# Fitting an antibody Fv to a helical patch on SGT1

How do you cover exposed aromatic and aliphatic side chains when lysines, an aspartate and polar amides sit right beside them? That is the problem posed by this mostly helical site on the amniote protein SGT1 homolog. Burying nonpolar surface generally pays, while taking water away from a charge without supplying a partner is costly.

Target sequence: MAAALDLARPRFPDSDVEQDPGAAAQELTVAMEQKPDDAEYYCQRAYAHILLQNYWDAVADAKKSLELNPNNATAFLRKGYVTI

Starting Fv: VH: EVQLLESGGGLVQPGGSLRLTCATSGFTFSSFAMSWVRQAPGKGLEWVSSYLAKGGRTYYADSVKGRFTISRDNSKSTLSLHMNSLRAEDSALYFCAKEKVPNMPTGGLDSWGQGTLVTVSS VL: DIQMTQSPSTLSASVGDRVTITCRASQSVDDILAWYQQKPGKAPKLLIYTASNLESGVPSRFSGSGSGTEFTLTISSLQPDDFATYYCQHDYEAPPTFGQGTKVEIK

This is the structural model for those sequences.
């Protein structure tokens, strides 16, 4: 998985999350142990949870991402409305 | 027509167990999140547990975690609540309810059963 | 957890009155808030979803408004069929909590 190999740039592209949302959520959880305040990790784990239909887990991660960086809100809101 | 019918309530002593069942029809059961909501006599509504659609994710109120188990059988279109270690404060009318929007918990609970009464007393 | 507080807890009104019930969330729930009506001995009935959308079959005298933390349910002209207890509920995150209810009684 490309996102797992790019730990120096700790983000997971949407395409990697889409390929295996369960694996992405687990890898993002591990990455958060090293950078627990990185808003992008919560943004991408929220997306993984949306794809897994863990919607309340997705909302919790999206909320945390917005608390850390309010500028992520547009991407989460757009994805959330599209998946309805 | 969407129909939800709860059963399995009754009188039980503290520490006892019950299994509630919600028989459903009139919708594609596997596509919707399902919830148990309870109401103690003369009191308000209290969310108990939800089983999201696809993926099998379950959620519980803190007051019932470790004691109640929600399950669903998509082949029979039934939802169940297995309740263990029952306490007096679990006495309530238990409703089964269906989420309005498939795959998202955003539209509220648009269909409800009539409830099944659970009474826990010594 | 997000707490939902309704006011008033009990409301006495006459047929024809405009009735307003308020629901306050302890944190933002965006517009992911529903209103329910429950008559004695009956299951709750969904009235309003996503703060302001009227559920099919619900009379147009019911309306909802608000977003974030403050929400209202309005009955523009109270009818005899509207004596009931009303509940708000957010469905924004687990646990999806209810307000404590507002009982609307005839004056």
């Amino acid at each position: 998985m490309a996102a797992a190999l790019d730990l120096a740039r700790p983000r997971f592209p949407d395409s990697d999350v889409e390929q295996d949302p369960g694996a992405a959520a687990q890898e993002l959880t591990v990455a958060m142990e090293q950078k627990p305040d990185d808003a992008e990790y919560y943004c991408q784990r929220a997306y993984a949870h949306i794809l897994l239909q863990n919607y309340w887990d997705a909302v919790a991660d999206a909320k945390k991402s917005l608390e850390l960086n309010p500028n992520n809100a547009t991407a989460f809101l757009r994805k959330g409305y599209v998946t309805i | 027509e969407v129909q939800l019918l709860e059963s399995g309530g009754g009188l039980v002593q503290p520490g006892g167990s019950l299994r509630l069942t919600c028989a459903t029809s009139g919708f594609t059961f596997s596509s919707f999140a399902m919830s148990w909501v309870r109401q103690a006599p003369g009191k308000g509504l209290e969310w108990v547990s939800s089983y999201l659609a696809k993926g099998g994710r379950t959620y519980y109120a803190d007051s019932v975690k470790g004691r109640f188990t929600i399950s669903r059988d998509n082949s029979k279109s039934t939802l169940s609540l297995h309740m263990n270690s029952l306490r007096a404060e679990d006495s309530a009318l238990y409703f089964c309810a269906k989420e309005k929007v498939p795959n998202m918990p955003t539209g509220g609970l648009d269909s409800w059963g009539q409830g099944t009464l659970v009474t826990v007393s010594s | 957890d997000i707490q939902m507080t309704q006011s008033p807890s009990t409301l006495s009104a006459s047929v024809g009155d405009r009735v307003t019930i308020t629901c306050r969330a302890s944190q933002s729930v965006d517009d992911i808030l529903a209103w329910y009506q429950q008559k004695p001995g009956k299951a709750p009935k969904l009235l309003i979803y996503t703060a302001s959308n009227l559920e099919s079959g619900v009379p147009s005298r019911f309306s909802g408004s608000g977003s974030g933390t403050e929400f209202t349910l309005t009955i523009s002209s109270l009818q005899p069929d509207d004596f009931a207890t009303y509940y708000c509920q957010h469905d924004y995150e687990a646990p999806p909590t209810f307000g404590q209810g507002t009982k609307v009684e005839i004056k």

Every statement about binding here comes from a computed assessment of a predicted structure, with nothing measured. Numbering runs sequentially along each chain and follows no antibody scheme. Binder residues are marked VH or VL, and each variant is built on, and compared with, the best design so far.

## 1. VH position 55

The first replacement is G to S at position 55 of VH, in CDR-H2. The starting design cannot be placed reliably on the target, so the glycine has no contacts to describe.

The variant is predicted to bind more tightly, and the serine is kept. It hydrogen bonds to target N54. That bond may help locate the loop, as may the loss of glycine's backbone freedom.

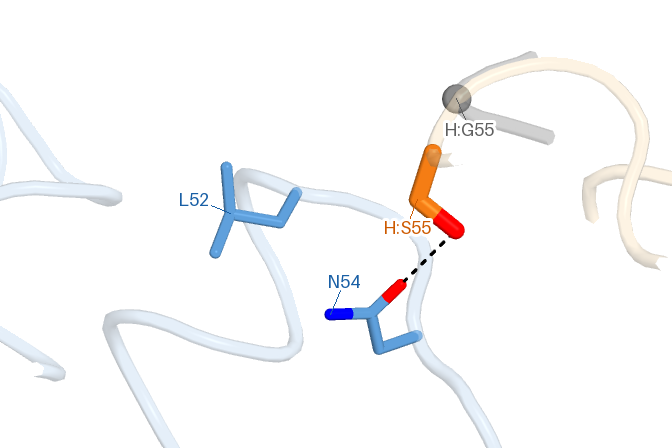
G to S at VH position 55 beside target L52 and N54, with the old residue gray, the new one orange and the target's residues blue. The close-ups each come from a single predicted structure, whose polar contacts are dashed; a bond that most other predictions lack is treated as absent in the text.

## 2. VH positions 99 and 104, VL position 92

This variant combines E to D at position 99 and M to P at position 104 in VH (CDR-H3) with Y to D at position 92 in VL (CDR-L3). VH E99 has no consistent partner, and VH M104 rests against target I84. VL Y92 lies against target V59 and hydrogen bonds to target K79.

The calculation disfavors the combination, and it is dropped. No dependable bound structure emerges. Losing two sizeable packing side chains could be the cause, but the replacements cannot be judged separately.

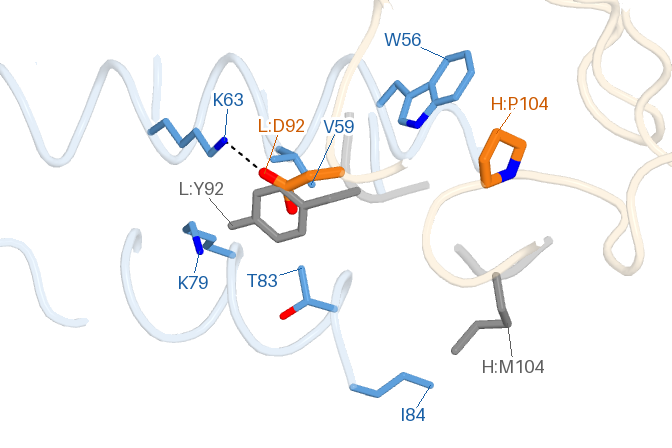
Y to D at VL position 92 and M to P at VH position 104, with target V59, K79 and I84 among the residues shown.

## 3. VH positions 103 and 106, VL position 92

Here VH takes N to G at position 103 and T to V at position 106, again with Y to D at position 92 in VL. VH N103 touches target Q53, VH T106 has no lasting contact, and VL Y92 engages target V59 and K79.

This one is expected to be a weaker binder and is set aside. Its placement is uncertain too. The shared aspartate is a reasonable suspect, since a carboxylate is a poor neighbor for valine, but it is never tested alone.

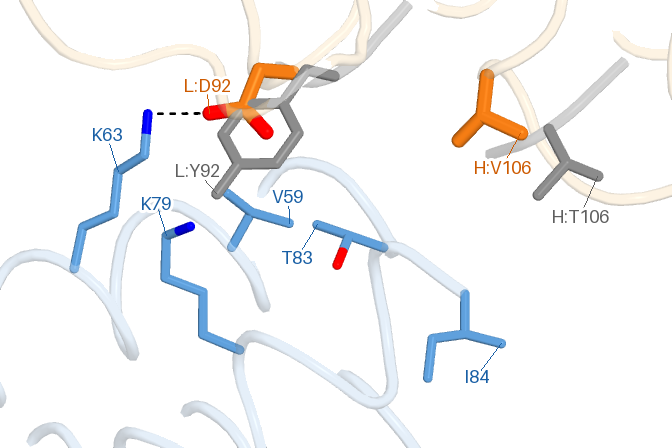
Y to D at VL position 92 and T to V at VH position 106, near target V59, K63, K79, T83 and I84.

## 4. VL position 93

The only replacement is E to S at position 93 of VL, where the CDR-L3 glutamate forms a salt bridge with target K63.

The change is predicted to be harmful, so it is not kept. The model no longer settles on a binding geometry. Serine probably gives up the charge pair while offering little in exchange.

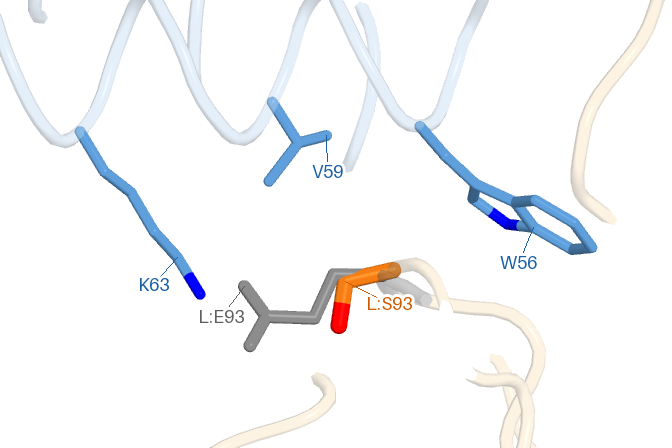
E to S at VL position 93, with target W56, V59 and K63.

## 5. VL positions 55, 92 and 93

VL receives E to Q at position 55, Y to L at position 92 and E to V at position 93. VL E55, in CDR-L2, makes no regular contact. VL Y92 meets target V59 and K79, and VL E93 pairs with target K63.

The variant ranks higher and becomes the best design so far. VL L92 sits against target V59 and K63, VL V93 covers target V59 and A60, and VL Q55 remains unengaged. The old residues' polar links disappear, along with a hydrogen bond from VL Q27 to target K63.

Nonpolar coverage of this helix plausibly outweighs those losses, although the credit belongs to the set. The salt bridge is evidently dispensable in this combination.

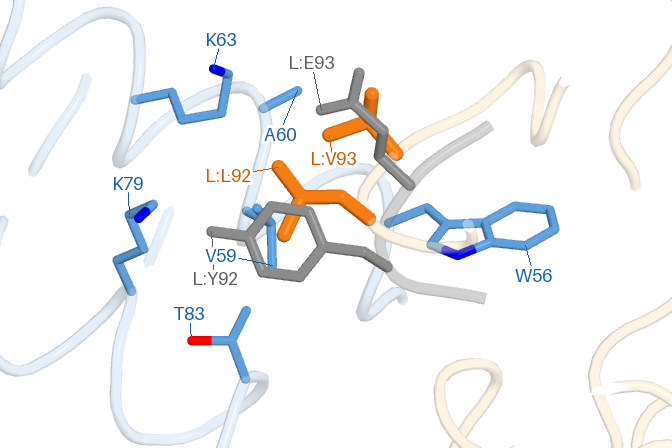
Y to L at VL position 92 and E to V at VL position 93, with target residues including V59, A60, K63 and K79.

## 6. VH position 104

Now M to P at position 104 of VH is tried alone. In the best design so far, the methionine leans on target Y55.

Proline is predicted to be helpful and is carried forward. It contacts target W56, and neighboring VH P105 picks up target V82, while VL L92 loses target K63. Consecutive prolines may stiffen CDR-H3 in a useful shape. This replacement also appears in the disfavored variant 2, on an earlier background, so a group's result need not apply to each member.

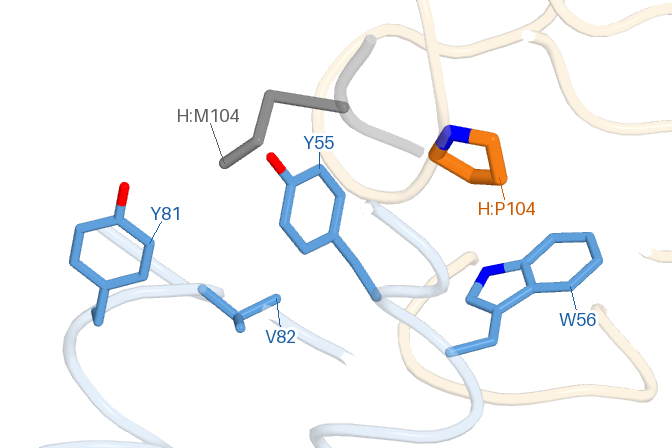
M to P at VH position 104, alongside target Y55, W56, Y81 and V82.

## 7. VH positions 50, 55 and 104

The VH replacements are S to L at position 50, S to Q at position 55 and P to F at position 104. VH S50 and P104 both touch target W56, while VH S55 hydrogen bonds to target N54.

Predicted binding is far weaker, and none is retained. There is no trustworthy complex to inspect. All three side chains grow, so crowding around the tryptophan is plausible, as is disruption of the serine's hydrogen bond.

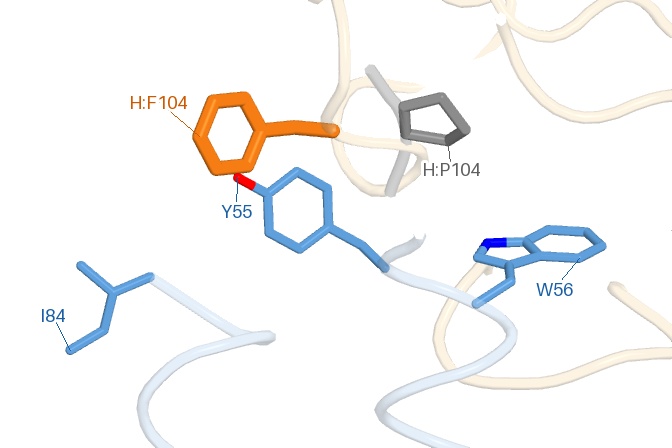
P to F at VH position 104, with target Y55, W56 and I84.

## 8. VH positions 106 and 107, VL position 91

This variant has T to P at position 106 and G to R at position 107 in VH, plus D to E at position 91 in VL. VH T106 only grazes target V82, and VH G107 has no stable contact. VL D91 lies against target W56 and makes a backbone hydrogen bond to it.

The calculation favors the variant, and all three replacements stay. VH P106 now meets target Y55, VL E91 keeps only the backbone hydrogen bond, and VH R107 finds no steady partner.

The neighbors rearrange as well. VH L52 gains target Y55, VH P104 shifts from target W56 to Y55, and VH P105 trades target Y55 and V82 for T83. Better enclosure of the tyrosine may explain the gain, though no single replacement is isolated.

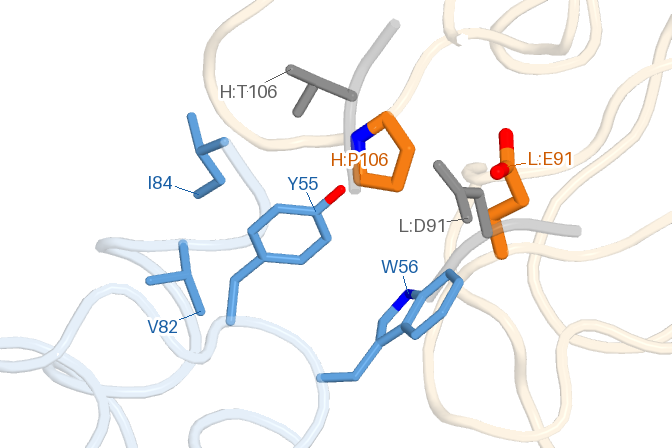
D to E at VL position 91 and T to P at VH position 106, with target Y55, W56, V82 and I84.

## 9. VH positions 55 and 57, VL position 30

VH takes S to F at position 55 and R to Y at position 57, and VL takes D to P at position 30, in CDR-L1. VH S55 touches target Q53 and hydrogen bonds to target N54. VH R57 contacts target N54 and forms a salt bridge with target D57, while VL D30 forms one with target K79.

The variant ranks far lower and is discarded. VH F55 reaches target L52 and VH Y57 stays against target N54, but VL P30 is disengaged and VH P105 loses target T83. The likely cost is the removal of complementary charges and a hydrogen bond, which the aromatic contacts do not seem to repay.

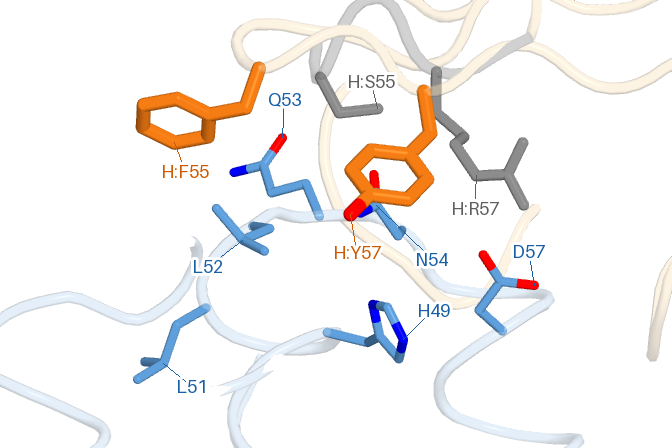
R to Y at VH position 57 and S to F at VH position 55, with target residues including L52, Q53, N54 and D57.

## 10. VL position 96

Next is P to Y at position 96 of VL, a CDR-L3 proline that rests against target W56.

The replacement is predicted to be very harmful, so proline stays. The Fv can no longer be positioned with confidence. Tyrosine may be too large for the space beside the indole, and it also releases proline's constraint on the loop.

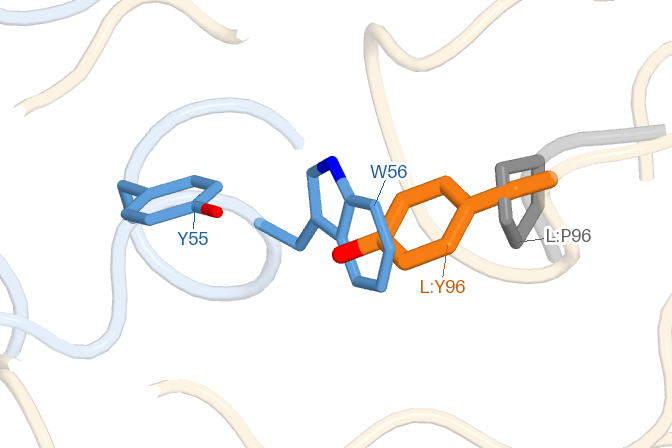
P to Y at VL position 96 near target Y55 and W56, with the variant superimposed on the earlier design's pose.

## 11. VL position 94, glutamate

The replacement is A to E at position 94 of VL. This alanine also borders target W56.

The variant is predicted to bind more weakly and is not adopted. Glutamate still touches the tryptophan, but its carboxylate comes close to target D57. Repulsion between the acids is the likely penalty.

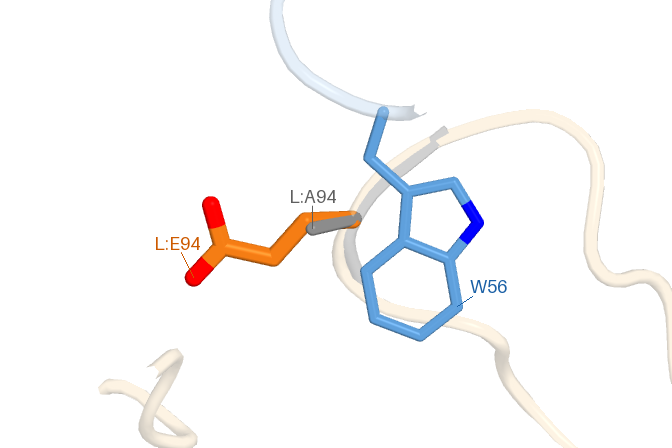
A to E at VL position 94, next to target W56.

## 12. VH position 59

In CDR-H2, the change is Y to I at position 59 of VH. The tyrosine lies against target W56 and D57 and hydrogen bonds to the aspartate.

The calculation strongly disfavors isoleucine, and tyrosine remains. No reliable binding arrangement is found. Tyrosine probably suits this boundary because its ring covers nonpolar surface while its hydroxyl serves the charge, a pairing that isoleucine cannot offer.

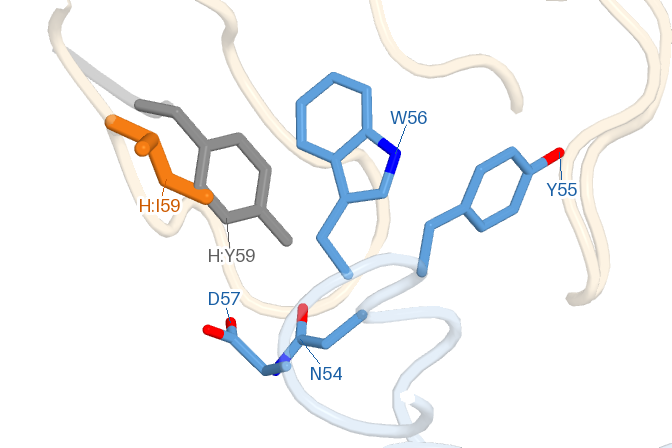
Y to I at VH position 59, with target N54, Y55, W56 and D57.

## 13. VL position 94, tyrosine

This variant makes A to Y at position 94 of VL, swapping the methyl group beside target W56 for an aromatic side chain.

A much weaker binder is expected, so alanine is retained. The tyrosine still contacts target W56, and the contacts alone do not explain the drop. Since glutamate also ranks lower here, limited room is a reasonable guess.

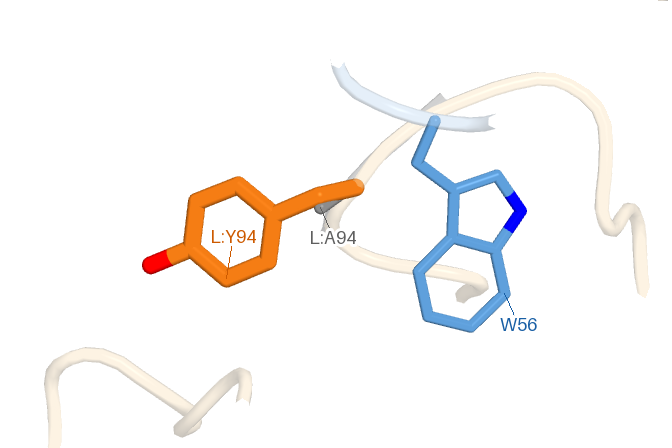
A to Y at VL position 94, next to target W56.

## 14. VH position 105

Here the replacement is P to K at position 105 of VH. The proline sits against target T83 and I84.

Lysine ranks far lower and is rejected. It only brushes target V82 and I84. A flexible, charged chain is presumably a poor substitute for a compact ring on this largely nonpolar surface, and CDR-H3 may lose some rigidity too.

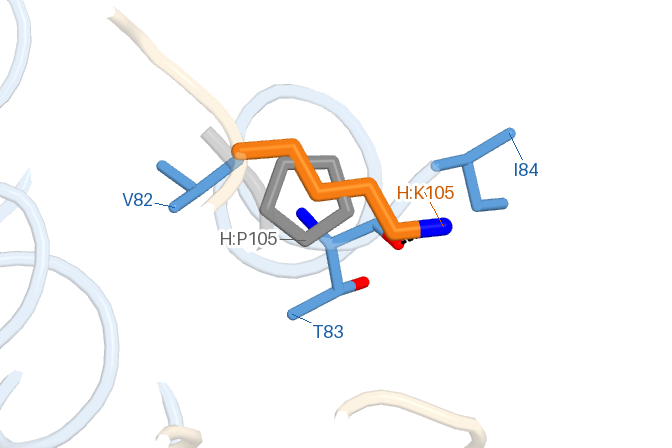
P to K at VH position 105, with target V82, T83 and I84.

## 15. VH positions 50, 52 and 104

VH receives S to N at position 50, L to F at position 52 and P to T at position 104. Beforehand, VH S50 touches target W56, VH L52 spans target N54 and Y55, and VH P104 meets target Y55.

The set is predicted to bind much more weakly and is left behind. VH N50 keeps target W56 and VH F52 contacts target Y55 and W56, but VH T104 hardly reaches target Y55.

Elsewhere, VH W47 gains target W56, VH S55 gains target L52, and VH K54 hydrogen bonds to the backbone of target L51. Meanwhile VH P105 loses target T83 and VL V93 loses target A60. The new contacts may reflect a shifted, poorer fit, with no one replacement clearly responsible.

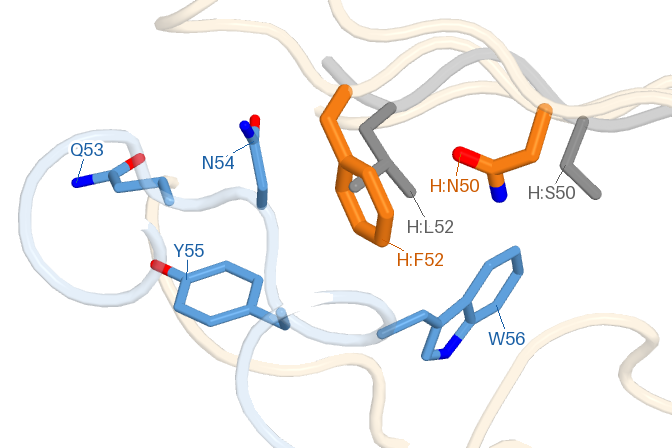
L to F at VH position 52 and S to N at VH position 50, with target Q53, N54, Y55 and W56.

## 16. VH position 52

The replacement is L to I at position 52 of VH, where leucine lies across target N54 and Y55.

This small change is strongly disfavored by the calculation, and leucine stays. Isoleucine only skims target L52, Q53 and N54, without reaching Y55. VH S55 gains target L52, VH P104 gains target Q53, and VH N103 hydrogen bonds to that glutamine. Across the interface, VL I32 loses target T83, and VL Q27 loses its hydrogen bond to target K63, which is present again in the best design so far.

Moving the branch point nearer the backbone seems to alter how the whole Fv sits, even at equal side-chain size.

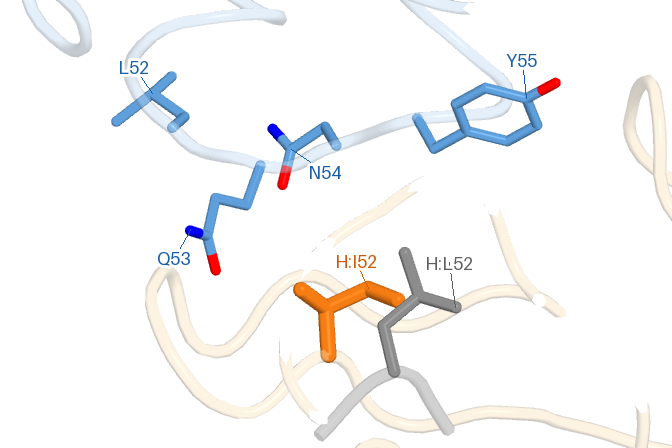
L to I at VH position 52, with target L52, Q53, N54 and Y55.

## The resulting design and what the target wants

The overall best is variant 8, which is predicted to bind far more tightly than the start. It carries the new residues S55, P104, P106 and R107 in VH, and Q55, E91, L92 and V93 in VL.

Final Fv: VH: EVQLLESGGGLVQPGGSLRLTCATSGFTFSSFAMSWVRQAPGKGLEWVSSYLAKSGRTYYADSVKGRFTISRDNSKSTLSLHMNSLRAEDSALYFCAKEKVPNPPPRGLDSWGQGTLVTVSS VL: DIQMTQSPSTLSASVGDRVTITCRASQSVDDILAWYQQKPGKAPKLLIYTASNLQSGVPSRFSGSGSGTEFTLTISSLQPDDFATYYCQHELVAPPTFGQGTKVEIK

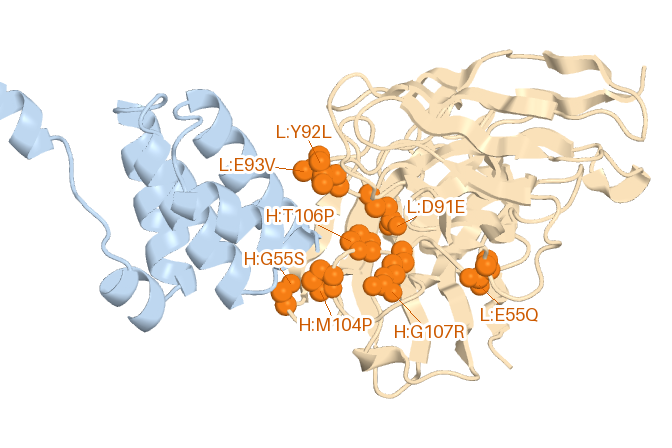
The final complex, with the target pale blue, the binder pale orange and side chains that differ from the start as orange spheres.

The predictions favor a close fit around target Y55 and W56. The tryptophan is bordered by compact VH S50, VL A94 and VL P96, together with the ring of VH Y59 and a backbone hydrogen bond from VL E91. The target tyrosine is covered by VH L52, P104 and P106, while VH P105 reaches target T83 and I84. Aliphatic VL L92 and V93, favored as part of a group, cover target V59 and A60.

Around that core, the favored models match polar groups: VH S55 with target N54, VH R57 and Y59 with target D57, VL D30 with target K79, and VL Q27 with target K63.

The predictions argue against bulky aromatics at VL 94 or 96, an acid near target D57, lysine at VH 105, and isoleucine at VH 52 or 59. Aspartate at VL 92, larger residues at VH 50 or 55, and loss of the remaining salt bridges also look unfavorable, though that evidence comes only from combined replacements.